Student: The target is molybdenum-pterin-binding protein 2, and the binder is an antibody Fv, numbered sequentially along each chain.
Target sequence: MSISARNQLKGKVVGLKKGVVTAEVVLEIAGGNKITSIISLDSVEELGVKEGAELTAVVKSTDVMILA
Starting Fv, heavy chain (H:) then light chain (L:): VH: QVQLKQSDAELVKPGASVKISCKASGYTLTPRYIHWVKQKPEQGLDWIGYISISYGDTKYNEKFKDKVTLTADKSSSTASMHLNSLTSEDSAVYFCKRLTLHSSYWGQGTTLTVSS VL: DILMTQSHKFMSTSVGDRVSITCKASQDVSNYLAWYQQKPGRSPKVLIYSASSRHTGVPDRFTGSGSGTDFTLTISNVQSEDLTDYFCQQLTGNYGTFGVGTKLELK

Predicted starting complex, target first:
Amino acid sequence: MSISARNQLKGKVVGLKKGVVTAEVVLEIAGGNKITSIISLDSVEELGVKEGAELTAVVKSTDVMILA
Amino acid sequence: QVQLKQSDAELVKPGASVKISCKASGYTLTPRYIHWVKQKPEQGLDWIGYISISYGDTKYNEKFKDKVTLTADKSSSTASMHLNSLTSEDSAVYFCKRLTLHSSYWGQGTTLTVSS
Amino acid sequence: DILMTQSHKFMSTSVGDRVSITCKASQDVSNYLAWYQQKPGRSPKVLIYSASSRHTGVPDRFTGSGSGTDFTLTISNVQSEDLTDYFCQQLTGNYGTFGVGTKLELK
């Protein structure tokens, strides 16, 4: 079963804060906007997450809220 | 399945240094972070820090920063904890562990006794 | 640092009983909490991760509950092999701090 990958936001890692078992990753995306992801420490190494890395944020449509 | 095998118990004199090793097996590409924990009798457990076996990245509990140095050897899948300037307060059982959000596998422990 | 408090160092129970062991965090740790069992002379064994998820092979009489700051490990139908030490560890923040443990003893 696949889920929608409609929201794919290319960005550059501008922040990485490693905790005990997770890391907070901040991507700068288009327009100078930033998006934050919390992933496992293992994923940091698996995905090559480091400052300056070019990565894509993937967000499920069901997790996007709209503010008017 | 991850298995962690630690080096044997140590009896050392105050002021000396010691190395405790932890070899990961059964999971050669995936145990990336090895955590270390100190257990003193009657005083519970203290988290010491971690090291990435693959890249050597470390994080230390500030409490142990001047006492402990963590190293790793990727080719042998071995993490090591170096304790310096030993005192009786360092006498404890030291565990390495593979810790994630969803699992925890512990080595068998290494008893360190610091005695004159 | 996040302080983990287990208010009872010792608890008495009988085989077949239901007992609840508590762990309280000084700050919100969400569900980033694990429970461990440790038998004398042995290394700890994980029972519960993510506050309520039972680790593989752990009997269903062990139940974790709670989130935020207040957490409970409940053992239903206590068995003689359950009369040992239990402690929690929070996994948020900069350090993974532990509770001091609760020893479950025969009444």
């Amino acid at each position: 079963m696949s889920i929608s990958a409609r929201n794919q936001l290319k960005g550059k890692v501008v922040g990485l804060k490693k905790g005990v078992v997770t890391a907070e990753v901040v991507l700068e995306i288009a327009g100078g906007n930033k998006i934050t992801s919390i992933i496992s420490l293992d994923s940091v190494e698996e995905l090559g997450v480091k400052e300056g890395a070019e990565l894509t944020a993937v967000v499920k449509s069901t997790d996007v809220m709209i503010l008017a | 399945q991850v298995q962690l095998k630690q080096s044997d118990a140590e009896l050392v004199k105050p002021g000396a240094s010691v190395k405790i090793s932890c070899k990961a097996s059964g999971y050669t590409l995936t145990p990336r972070y090895i955590h270390w924990v100190k257990q003193k009798p009657e005083q519970g457990l203290d988290w010491i820090g971690y090291i990435s076996i693959s890249y050597g990245d470390t994080k230390y509990n500030e409490k142990f920063k001047d006492k402990v140095t963590l190293t790793a050897d990727k080719s042998s899948s071995t993490a090591s904890m170096h304790l310096n300037s030993l005192t009786s307060e360092d006498s404890a059982v030291y565990f390495c562990k593979r810790l994630t959000l969803h699992s925890s596998y512990w080595g068998q422990g290494t008893t360190l006794t610091v005695s004159s | 640092d996040i302080l983990m408090t287990q208010s009872h160092k010792f608890m008495s129970t009988s085989v077949g009983d239901r007992v609840s062991i508590t762990c309280k965090a000084s700050q919100d740790v969400s569900n980033y909490l694990a429970w461990y069992q440790q038998k004398p002379g042995r290394s700890p064994k994980v029972l519960i991760y993510s506050a309520s998820s039972r680790h593989t092979g752990v009997p269903d009489r062990f139940t974790g509950s709670g989130s935020g700051t207040d957490f409970t490990l409940t053992i239903s139908n206590v068995q003689s092999e359950d009369l040992t030490d239990y402690f929690c560890q929070q996994l948020t923040g900069n350090y993974g701090t532990f509770g001091v443990g609760t020893k479950l003893e025969l009444k």
All the structures here, and all the gains, losses and neutral results, are computational estimates rather than measurements, so whether any of these antibodies really binds is unknown.

Student: Take H:Thr58Ala/L:Thr92Gly/L:Asn94Thr first. One replacement is in CDR-H2 and two are in CDR-L3. How does this mutant fare against the starting sequence?

Tutor: It ranks better, a plain predicted gain, and becomes the parent sequence. H:Thr58 has no lasting contact with the target before or after. L:Thr92 only grazes target Val20, and Gly92 gives that up. L:Asn94 lightly touches target Lys17 and Val20, while Thr94 keeps only the Val20 touch. Elsewhere, H:Leu101 now rests on target Ser40 and L:Tyr32 on target Thr22. Perhaps trimming weak contacts lets stronger neighbours settle, but the three changes come together and none can be credited alone.

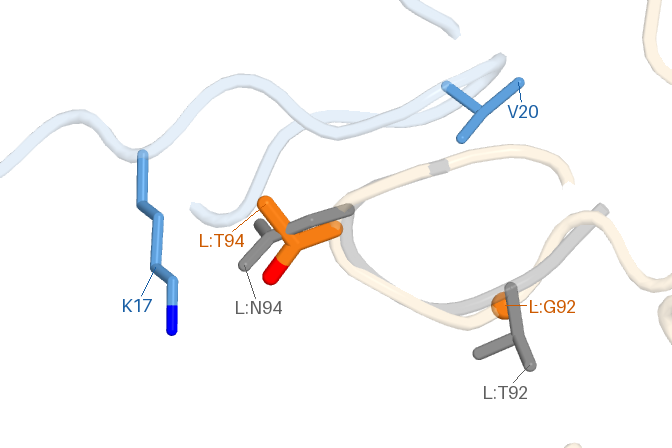
Close-up of L:Asn94Thr and L:Thr92Gly near target Lys17 and Val20, with old side chains gray, new ones orange and target residues blue. In every panel, a dashed line is a polar contact in that particular model; the discussion ignores those that don't recur across predictions.

Student: Next is H:Tyr33Trp/H:Asp57Gln/L:Leu91Phe, touching CDR-H1, CDR-H2 and CDR-L3. Does a bigger aromatic at H:33 work alongside the other two?

Tutor: The mutant is predicted to be damaging, so the parent sequence stays. H:Tyr33 lies against target Leu41 and Glu45 and hydrogen-bonds to Glu45. Trp33 covers those two and Lys18, but its hydrogen bond goes to the backbone of Leu41 instead. H:Asp57 loses its salt bridge with target Lys18, since Gln57 is uncharged and makes only a light touch. L:Phe91 adds Val20 to the Val21 contact of Leu91, while H:Leu101 leaves Ser40. The lost charge pairing is a plausible cause, though not an isolated one.

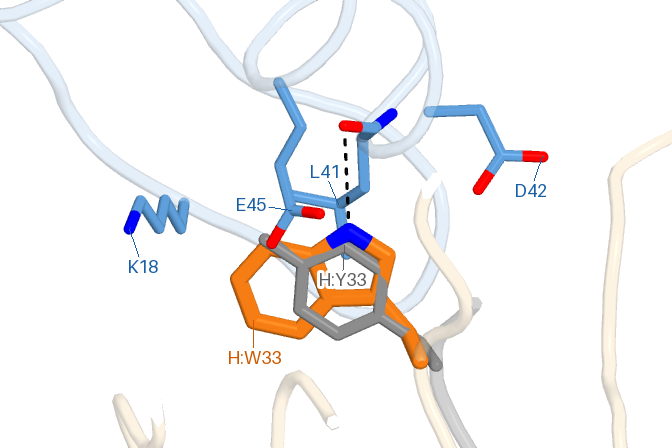
Close-up of H:Tyr33Trp with target Lys18, Leu41, Asp42 and Glu45.

Student: What about H:Tyr50Arg/L:Gly96Glu? That places a positive charge in CDR-H2 and a negative one in CDR-L3.

Tutor: It is predicted to destabilize the complex, and by a large margin; the parent sequence is kept. H:Tyr50 lies over target Val20 and Leu41 and hydrogen-bonds to the backbone of Gly19. L:Gly96 merely brushes Val20. The model finds no dependable placement for the mutant, so its new contacts cannot be read. A likely reason is that charged side chains suit the greasy Val20 region poorly, but the two replacements are not separated.

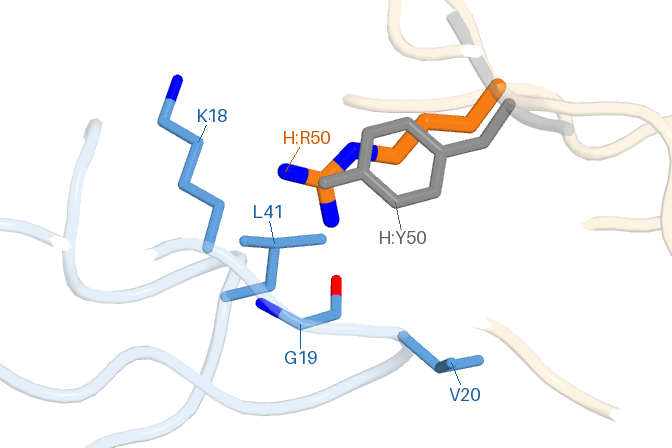
Close-up of H:Tyr50Arg laid onto the earlier design's pose, with target Lys18, Gly19, Val20 and Leu41.

Student: Now H:Pro31Ala/L:Thr94Glu, in CDR-H1 and CDR-L3. Do these two positions matter much?

Tutor: The mutant is predicted to be tolerated, with affinity expected to stay about the same, so it is not carried forward. H:Pro31 has no lasting contact in the parent sequence, whereas Ala31 rests against target Glu45. L:94 lightly touches Val20 as either Thr or Glu. The extra contact from a small side chain is probably too modest to count for much.

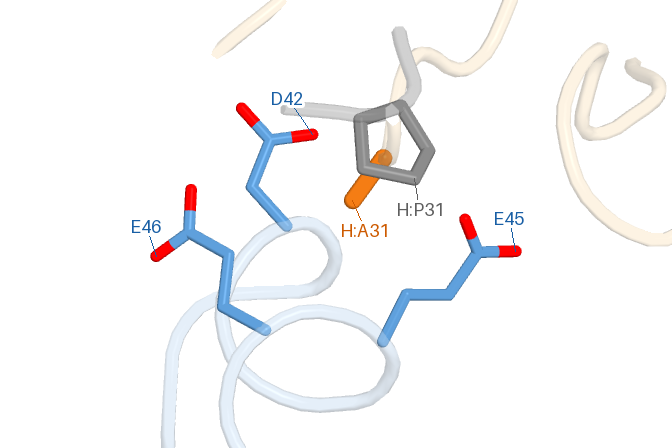
Close-up of H:Pro31Ala with target Asp42, Glu45 and Glu46.

Student: Consider H:Leu99Ile/L:Leu91Ile/L:Gly96Ile. All three add or reshape greasy side chains in the CDR3 loops. How does the mutant rank?

Tutor: It ranks far worse, and the parent sequence remains. H:Leu99 and L:Leu91 both lie against target Val21, and L:Gly96 skims Val20. With the replacements, the predicted arrangement is too uncertain to read. Ile is as greasy as Leu but branches closer to the backbone, so shape may be the problem rather than polarity. L:Gly96 also gains a bulky side chain, and the result cannot be divided among the three.

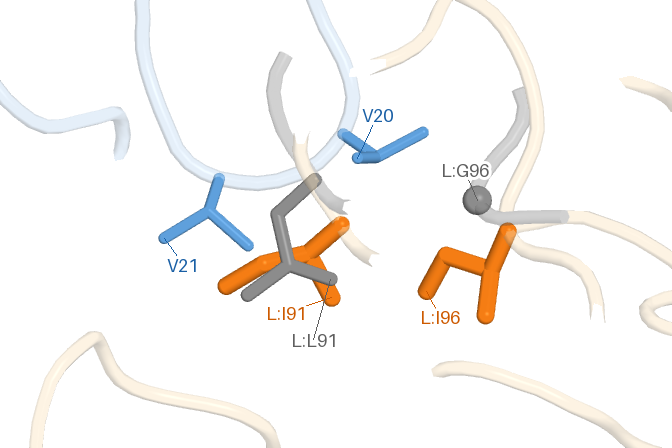
Close-up of L:Leu91Ile and L:Gly96Ile with target Val20 and Val21.

Student: H:Pro31Gly/H:Tyr50Ile/H:Lys59Asp keeps position 50 greasy but removes its ring, and reverses the charge at 59. What happens?

Tutor: Affinity is expected to be greatly reduced, and the parent sequence stands. H:Tyr50 supplies the contacts with target Val20 and Leu41 and the hydrogen bond to the backbone of Gly19. H:Lys59 hydrogen-bonds to the backbone of target Lys18, and H:Pro31 contributes no lasting contact. The mutant has no trustworthy modelled pose. Ile cannot make Tyr's side-chain hydrogen bond, and Asp59 would bring a negative charge in place of a positive one; either could contribute.

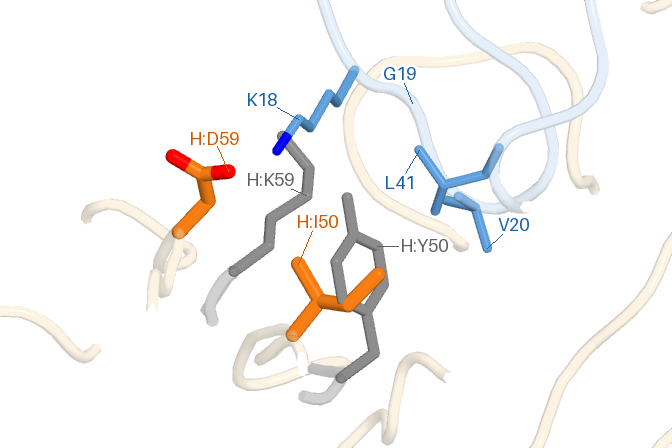
Close-up of H:Tyr50Ile and H:Lys59Asp with target Lys18, Gly19, Val20 and Leu41.

Student: And H:Tyr50Ala/L:Tyr32Phe? The first cuts the CDR-H2 side chain to a stub, and the second only removes a hydroxyl in CDR-L1.

Tutor: A large predicted loss, so the parent sequence is unchanged. H:Tyr50 again stands to lose its cover of target Val20 and Leu41 and its hydrogen bond to the Gly19 backbone. L:Tyr32 lies against target Thr22. The mutant's placement is unclear, but Ala50 is too small to replace the missing ring. That makes H:50 the likelier culprit, without clearing L:Tyr32Phe.

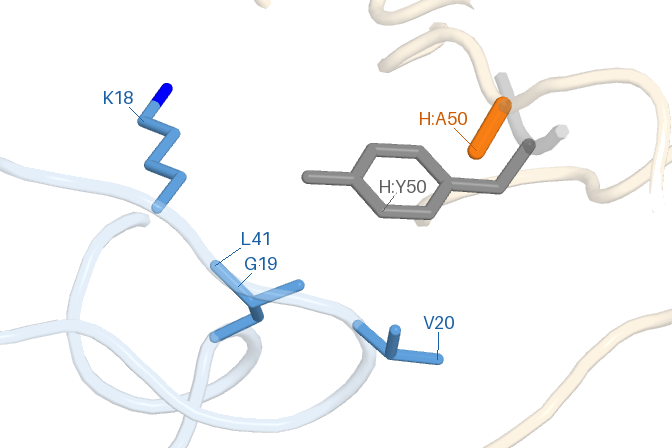
Close-up of H:Tyr50Ala with target Lys18, Gly19, Val20 and Leu41.

Student: Turn to CDR-H1 with H:Pro31Arg/H:Tyr33Ser. Could an Arg near the target's acidic residues make up for a smaller residue at 33?

Tutor: Not according to the predictions: the mutant is strongly damaging, and the parent sequence is retained. Arg31 only grazes target Glu45 and Glu46. Ser33 keeps the hydrogen bond to Glu45 but loses Tyr33's contact with Leu41 and the broad face of Glu45. H:Tyr50 also drops its Gly19 backbone hydrogen bond and its contact with Val20. The hydrogen bond at H:33 therefore seems insufficient without the aromatic ring.

Student: Next, H:Tyr33Ile/H:Arg98Gln/H:Leu99Arg. This moves the positive charge along CDR-H3 and makes H:33 purely greasy. Is that acceptable?

Tutor: It is predicted to destabilize the complex severely, so nothing is carried forward. In the parent sequence, H:Tyr33 covers target Leu41 and Glu45 and hydrogen-bonds to Glu45, H:Arg98 forms a salt bridge with Asp42, and H:Leu99 rests on Val21. No reliable mutant pose emerges. Gln98 lacks the charge for that salt bridge and Ile33 lacks a polar group for Glu45, so both losses are plausible contributors.

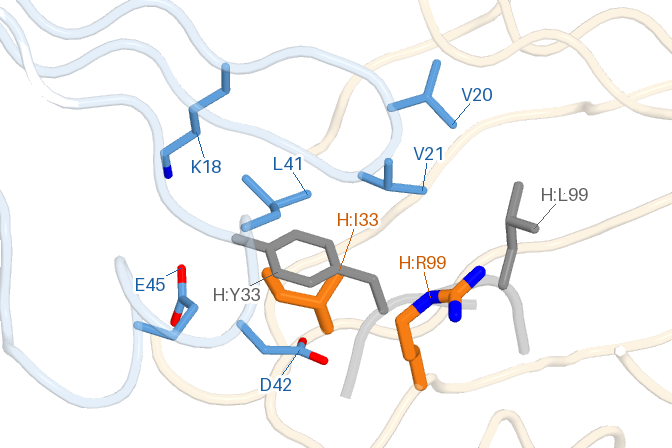
Close-up of H:Tyr33Ile and H:Leu99Arg with target Lys18, Val20, Val21, Leu41, Asp42 and Glu45.

Student: What if H:33 becomes long and flexible instead, in H:Tyr33Met/H:Ser52Val/L:Leu91Phe?

Tutor: This mutant also ranks far worse, leaving the parent sequence in place. Two hydrogen bonds to target Glu45 are at stake, one from H:Tyr33 and one from H:Ser52, along with L:Leu91's contact with Val21. The model does not place the mutant convincingly. Met and Val have no side-chain group to restore those hydrogen bonds, which probably leaves Glu45 poorly satisfied. L:Leu91Phe may add to the loss.

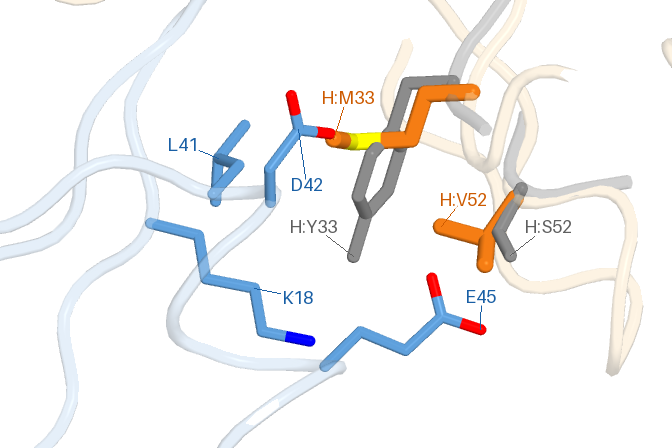
Close-up of H:Tyr33Met and H:Ser52Val with target Lys18, Leu41, Asp42 and Glu45.

Student: H:Pro31Ser/H:Leu101Thr/L:Tyr95Thr trims side chains in CDR-H1, CDR-H3 and CDR-L3. Does the interface cope?

Tutor: Affinity is expected to fall, though less drastically than in the preceding case, and the parent sequence stays. H:Leu101 lies against target Val21 and Ser40, but Thr101 retains only Val21. Ser31 picks up a faint touch on Glu45, and L:95 brushes Val20 as Tyr or Thr. H:Lys59 loses its hydrogen bond to the Lys18 backbone. The smaller, more polar Thr101 probably fills the site less well, but the replacements are not tested singly.

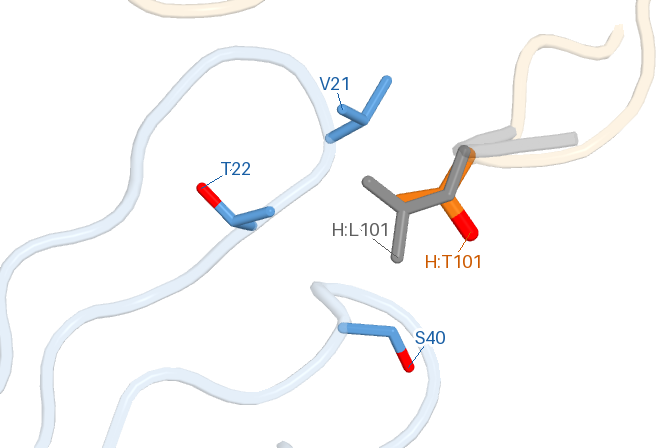
Close-up of H:Leu101Thr with target Val21, Thr22 and Ser40.

Student: How about H:Tyr50Asp/H:Arg98Tyr/H:Leu101Gly, which changes three contacting positions in CDR-H2 and CDR-H3?

Tutor: The predicted loss is large, and the parent sequence is kept. It puts three things at risk: H:Tyr50's contacts with target Val20, Leu41 and the Gly19 backbone, H:Arg98's salt bridge with Asp42, and H:Leu101's contact with Val21 and Ser40. The mutant pose is not dependable. A charged Asp50 near greasy residues, an uncharged Tyr98 and a bare Gly101 are each unpromising, and their shares cannot be told apart.

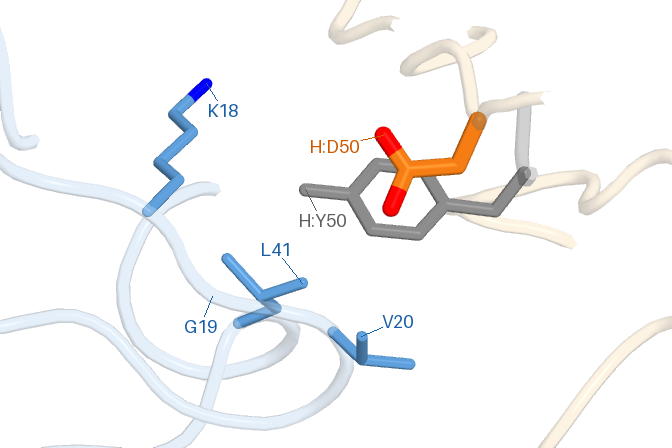
Close-up of H:Tyr50Asp with target Lys18, Gly19, Val20 and Leu41.

Student: H:His35Phe/L:Gly93Met enlarges one side chain in CDR-H1 and another in CDR-L3. Does more greasy surface help near Val20?

Tutor: No, it is predicted to be highly damaging, and the parent sequence remains. H:His35 rests on target Val20, while L:Gly93 lightly touches Gly19 and Val20. The mutant has no clear predicted placement. One possible reason is crowding, because Met93 puts a long side chain where there was none. H:His35Phe could equally be involved.

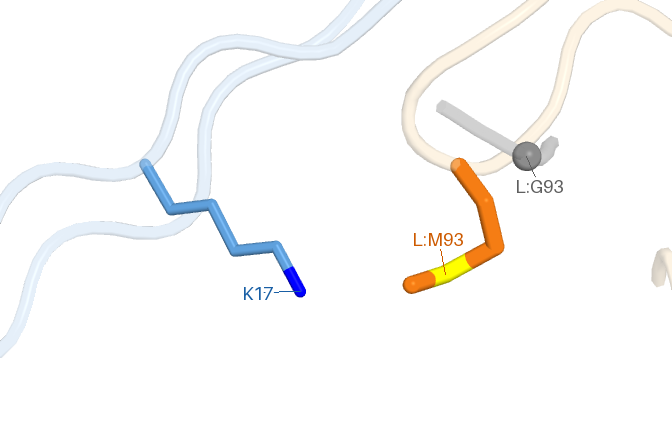
Close-up of L:Gly93Met laid onto the earlier design's pose, with target Lys17.

Student: Now H:Tyr55His/L:Gly96Ser, in CDR-H2 and CDR-L3. Both new residues are small or moderate in size and polar. What is the outcome?

Tutor: The complex is predicted to be stabilized, a plain gain, and this mutant becomes the parent sequence. H:55 lies against target Glu45 as either Tyr or His. L:Gly96 only skims Val20, whereas Ser96 makes a firmer contact, and L:Leu91 now reaches Val20 too. A small side chain at L:96 may fill space without crowding, although the pair's gain cannot be assigned to either replacement.

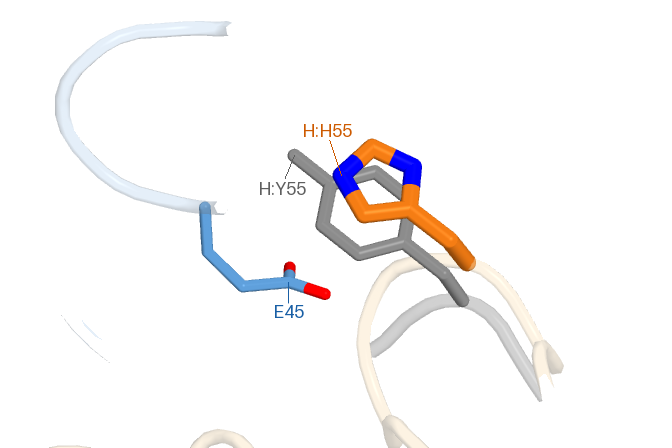
Close-up of H:Tyr55His with target Glu45.

Student: With those two changes in place, try H:Tyr33Val/H:Asp57Tyr/L:Gly93Val. Is H:33 any more permissive now?

Tutor: It does not appear so: the mutant ranks far worse and the parent sequence stays. H:Tyr33 now hydrogen-bonds to both target Lys18 and Glu45 and covers Leu41 and Glu45. H:Asp57 holds its salt bridge with Lys18, and L:Gly93 brushes Val20. The mutant cannot be placed with any assurance. Val33 offers neither ring nor polar group, and Tyr57 has no negative charge for Lys18, so both are reasonable suspects.

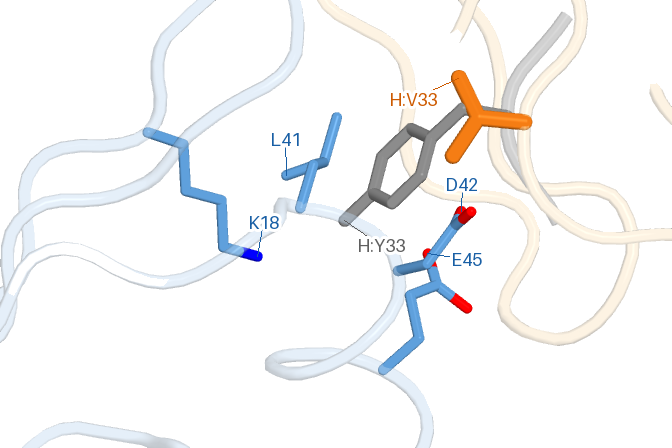
Close-up of H:Tyr33Val with target Lys18, Leu41, Asp42 and Glu45.

Student: H:Tyr50Trp/H:Leu99Gln/L:Ser52Thr gives CDR-H2 a larger aromatic, CDR-H3 a polar residue and CDR-L2 a small change. Is this useful?

Tutor: Yes, it is predicted to be advantageous, a plain improvement, and all three replacements enter the parent sequence. Trp50 keeps the contacts with target Val20 and Leu41 and the hydrogen bond to the Gly19 backbone, then adds contact with Lys18. Gln99 only grazes Val21, where Leu99 rested firmly, and H:Leu101 leaves Thr22. L:52 has no lasting contact either way. The broader ring at H:50 probably outweighs those losses, but that remains an inference from a combined change.

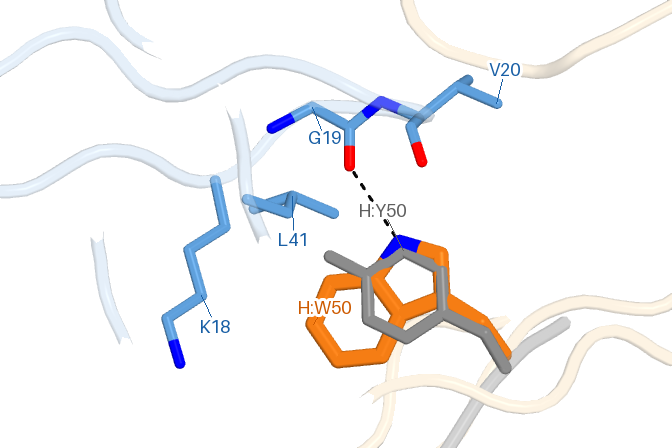
Close-up of H:Tyr50Trp with target Lys18, Gly19, Val20 and Leu41.

Student: If Trp suits H:50, does it suit H:33 in this new setting? The mutant is H:Tyr33Trp/H:Thr100Ala/H:Leu101Phe.

Tutor: It is predicted to be strongly damaging, so the parent sequence holds. Trp33 still covers target Leu41 but hydrogen-bonds to Asp42, losing Tyr33's hydrogen bonds to Lys18 and Glu45 and its cover of Glu45. Ala100 keeps a faint touch on Asp42 but not on Val21. Phe101 rests on Ser40 and no longer on Val21, while H:Arg32 leaves Asp42. Trp's different polar group seems a poor substitute for Tyr's hydroxyl here, though the other two changes may share the blame.

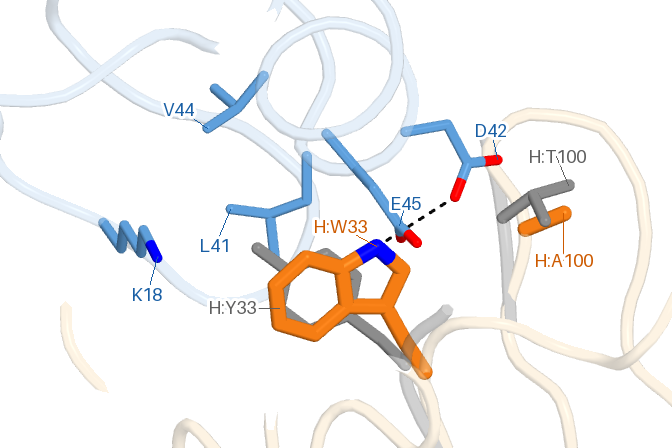
Close-up of H:Tyr33Trp and H:Thr100Ala with target Lys18, Leu41, Asp42, Val44 and Glu45.

Student: L:Gly93Ala/L:Ser96Thr adds very little bulk to CDR-L3. Is it neutral?

Tutor: No, it ranks far worse, and the parent sequence is unchanged. Yet the contacts hardly move: L:93 still brushes target Val20 and L:96 still rests on it. L:Leu91 loses Val20, while H:Gln99 gains a firmer contact with Val21. These shifts do not explain so large a predicted loss.

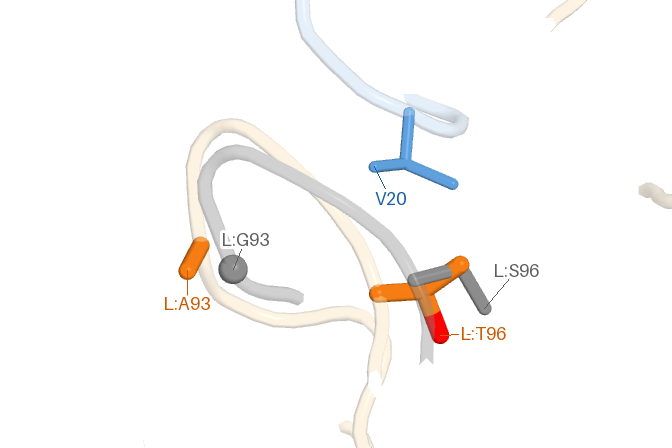
Close-up of L:Ser96Thr and L:Gly93Ala with target Val20.

Student: Which sequence is the overall best, then?

Tutor: It is the one carrying H:Tyr50Trp/H:Leu99Gln/L:Ser52Thr on top of the two earlier accepted sets. It is predicted to rank far better than the starting sequence, with its interface modelled at moderate confidence.
Best Fv, heavy chain then light chain: VH: QVQLKQSDAELVKPGASVKISCKASGYTLTPRYIHWVKQKPEQGLDWIGWISISHGDAKYNEKFKDKVTLTADKSSSTASMHLNSLTSEDSAVYFCKRQTLHSSYWGQGTTLTVSS VL: DILMTQSHKFMSTSVGDRVSITCKASQDVSNYLAWYQQKPGRSPKVLIYSATSRHTGVPDRFTGSGSGTDFTLTISNVQSEDLTDYFCQQLGGTYSTFGVGTKLELK

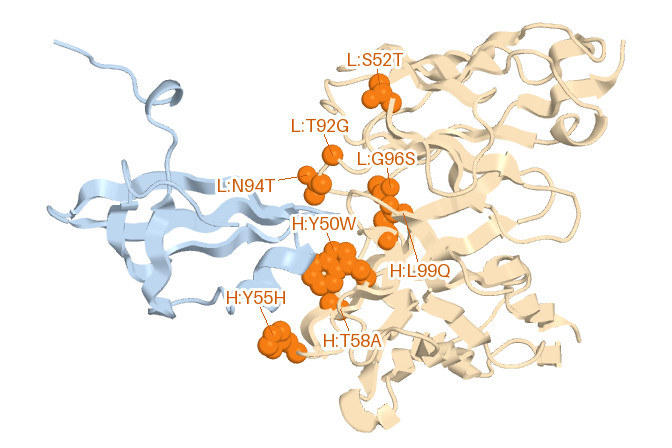
The whole final complex, with the target pale blue, the binder pale orange and the side chains that differ from the start shown as orange spheres.

Student: What does this target want from a binder?

Tutor: The predictions favor a heavy chain that combines aromatic cover with matched charges. At H:50, a large aromatic that can also hydrogen-bond suits target Val20, Leu41 and the Gly19 backbone. Trp appears in a better-ranked mutant, while Arg, Ile, Ala and Asp all appear in far worse ones. At H:33, keep Tyr: its ring covers Leu41 and Glu45 and its hydroxyl provides polar contact. Trp, Ser, Ile, Met and Val all accompany losses.

Charge matters around that core. The predictions favor Asp at H:57 facing target Lys18, and Arg at H:98 facing Asp42. They also favor keeping H:Lys59 for the Lys18 backbone and H:Ser52 for Glu45. His is acceptable at H:55, also beside Glu45.

On the Val21 side, Leu at H:101 and L:91 looks safest; the alternatives tried all sit in losing mutants. H:99 need not be greasy, since Gln is present in the best sequence. Near Val20, keep H:His35 and L:Gly93, and prefer Ser at L:96 to Glu or Ile. H:31 offers little leverage: Ala there is part of a neutral mutant.

Avoid bulk at L:93, charge at H:50 and the loss of either ring or hydroxyl at H:33. Every mutant here combines replacements, so these are leanings for each position, not isolated effects. Testing the changes singly would sharpen them.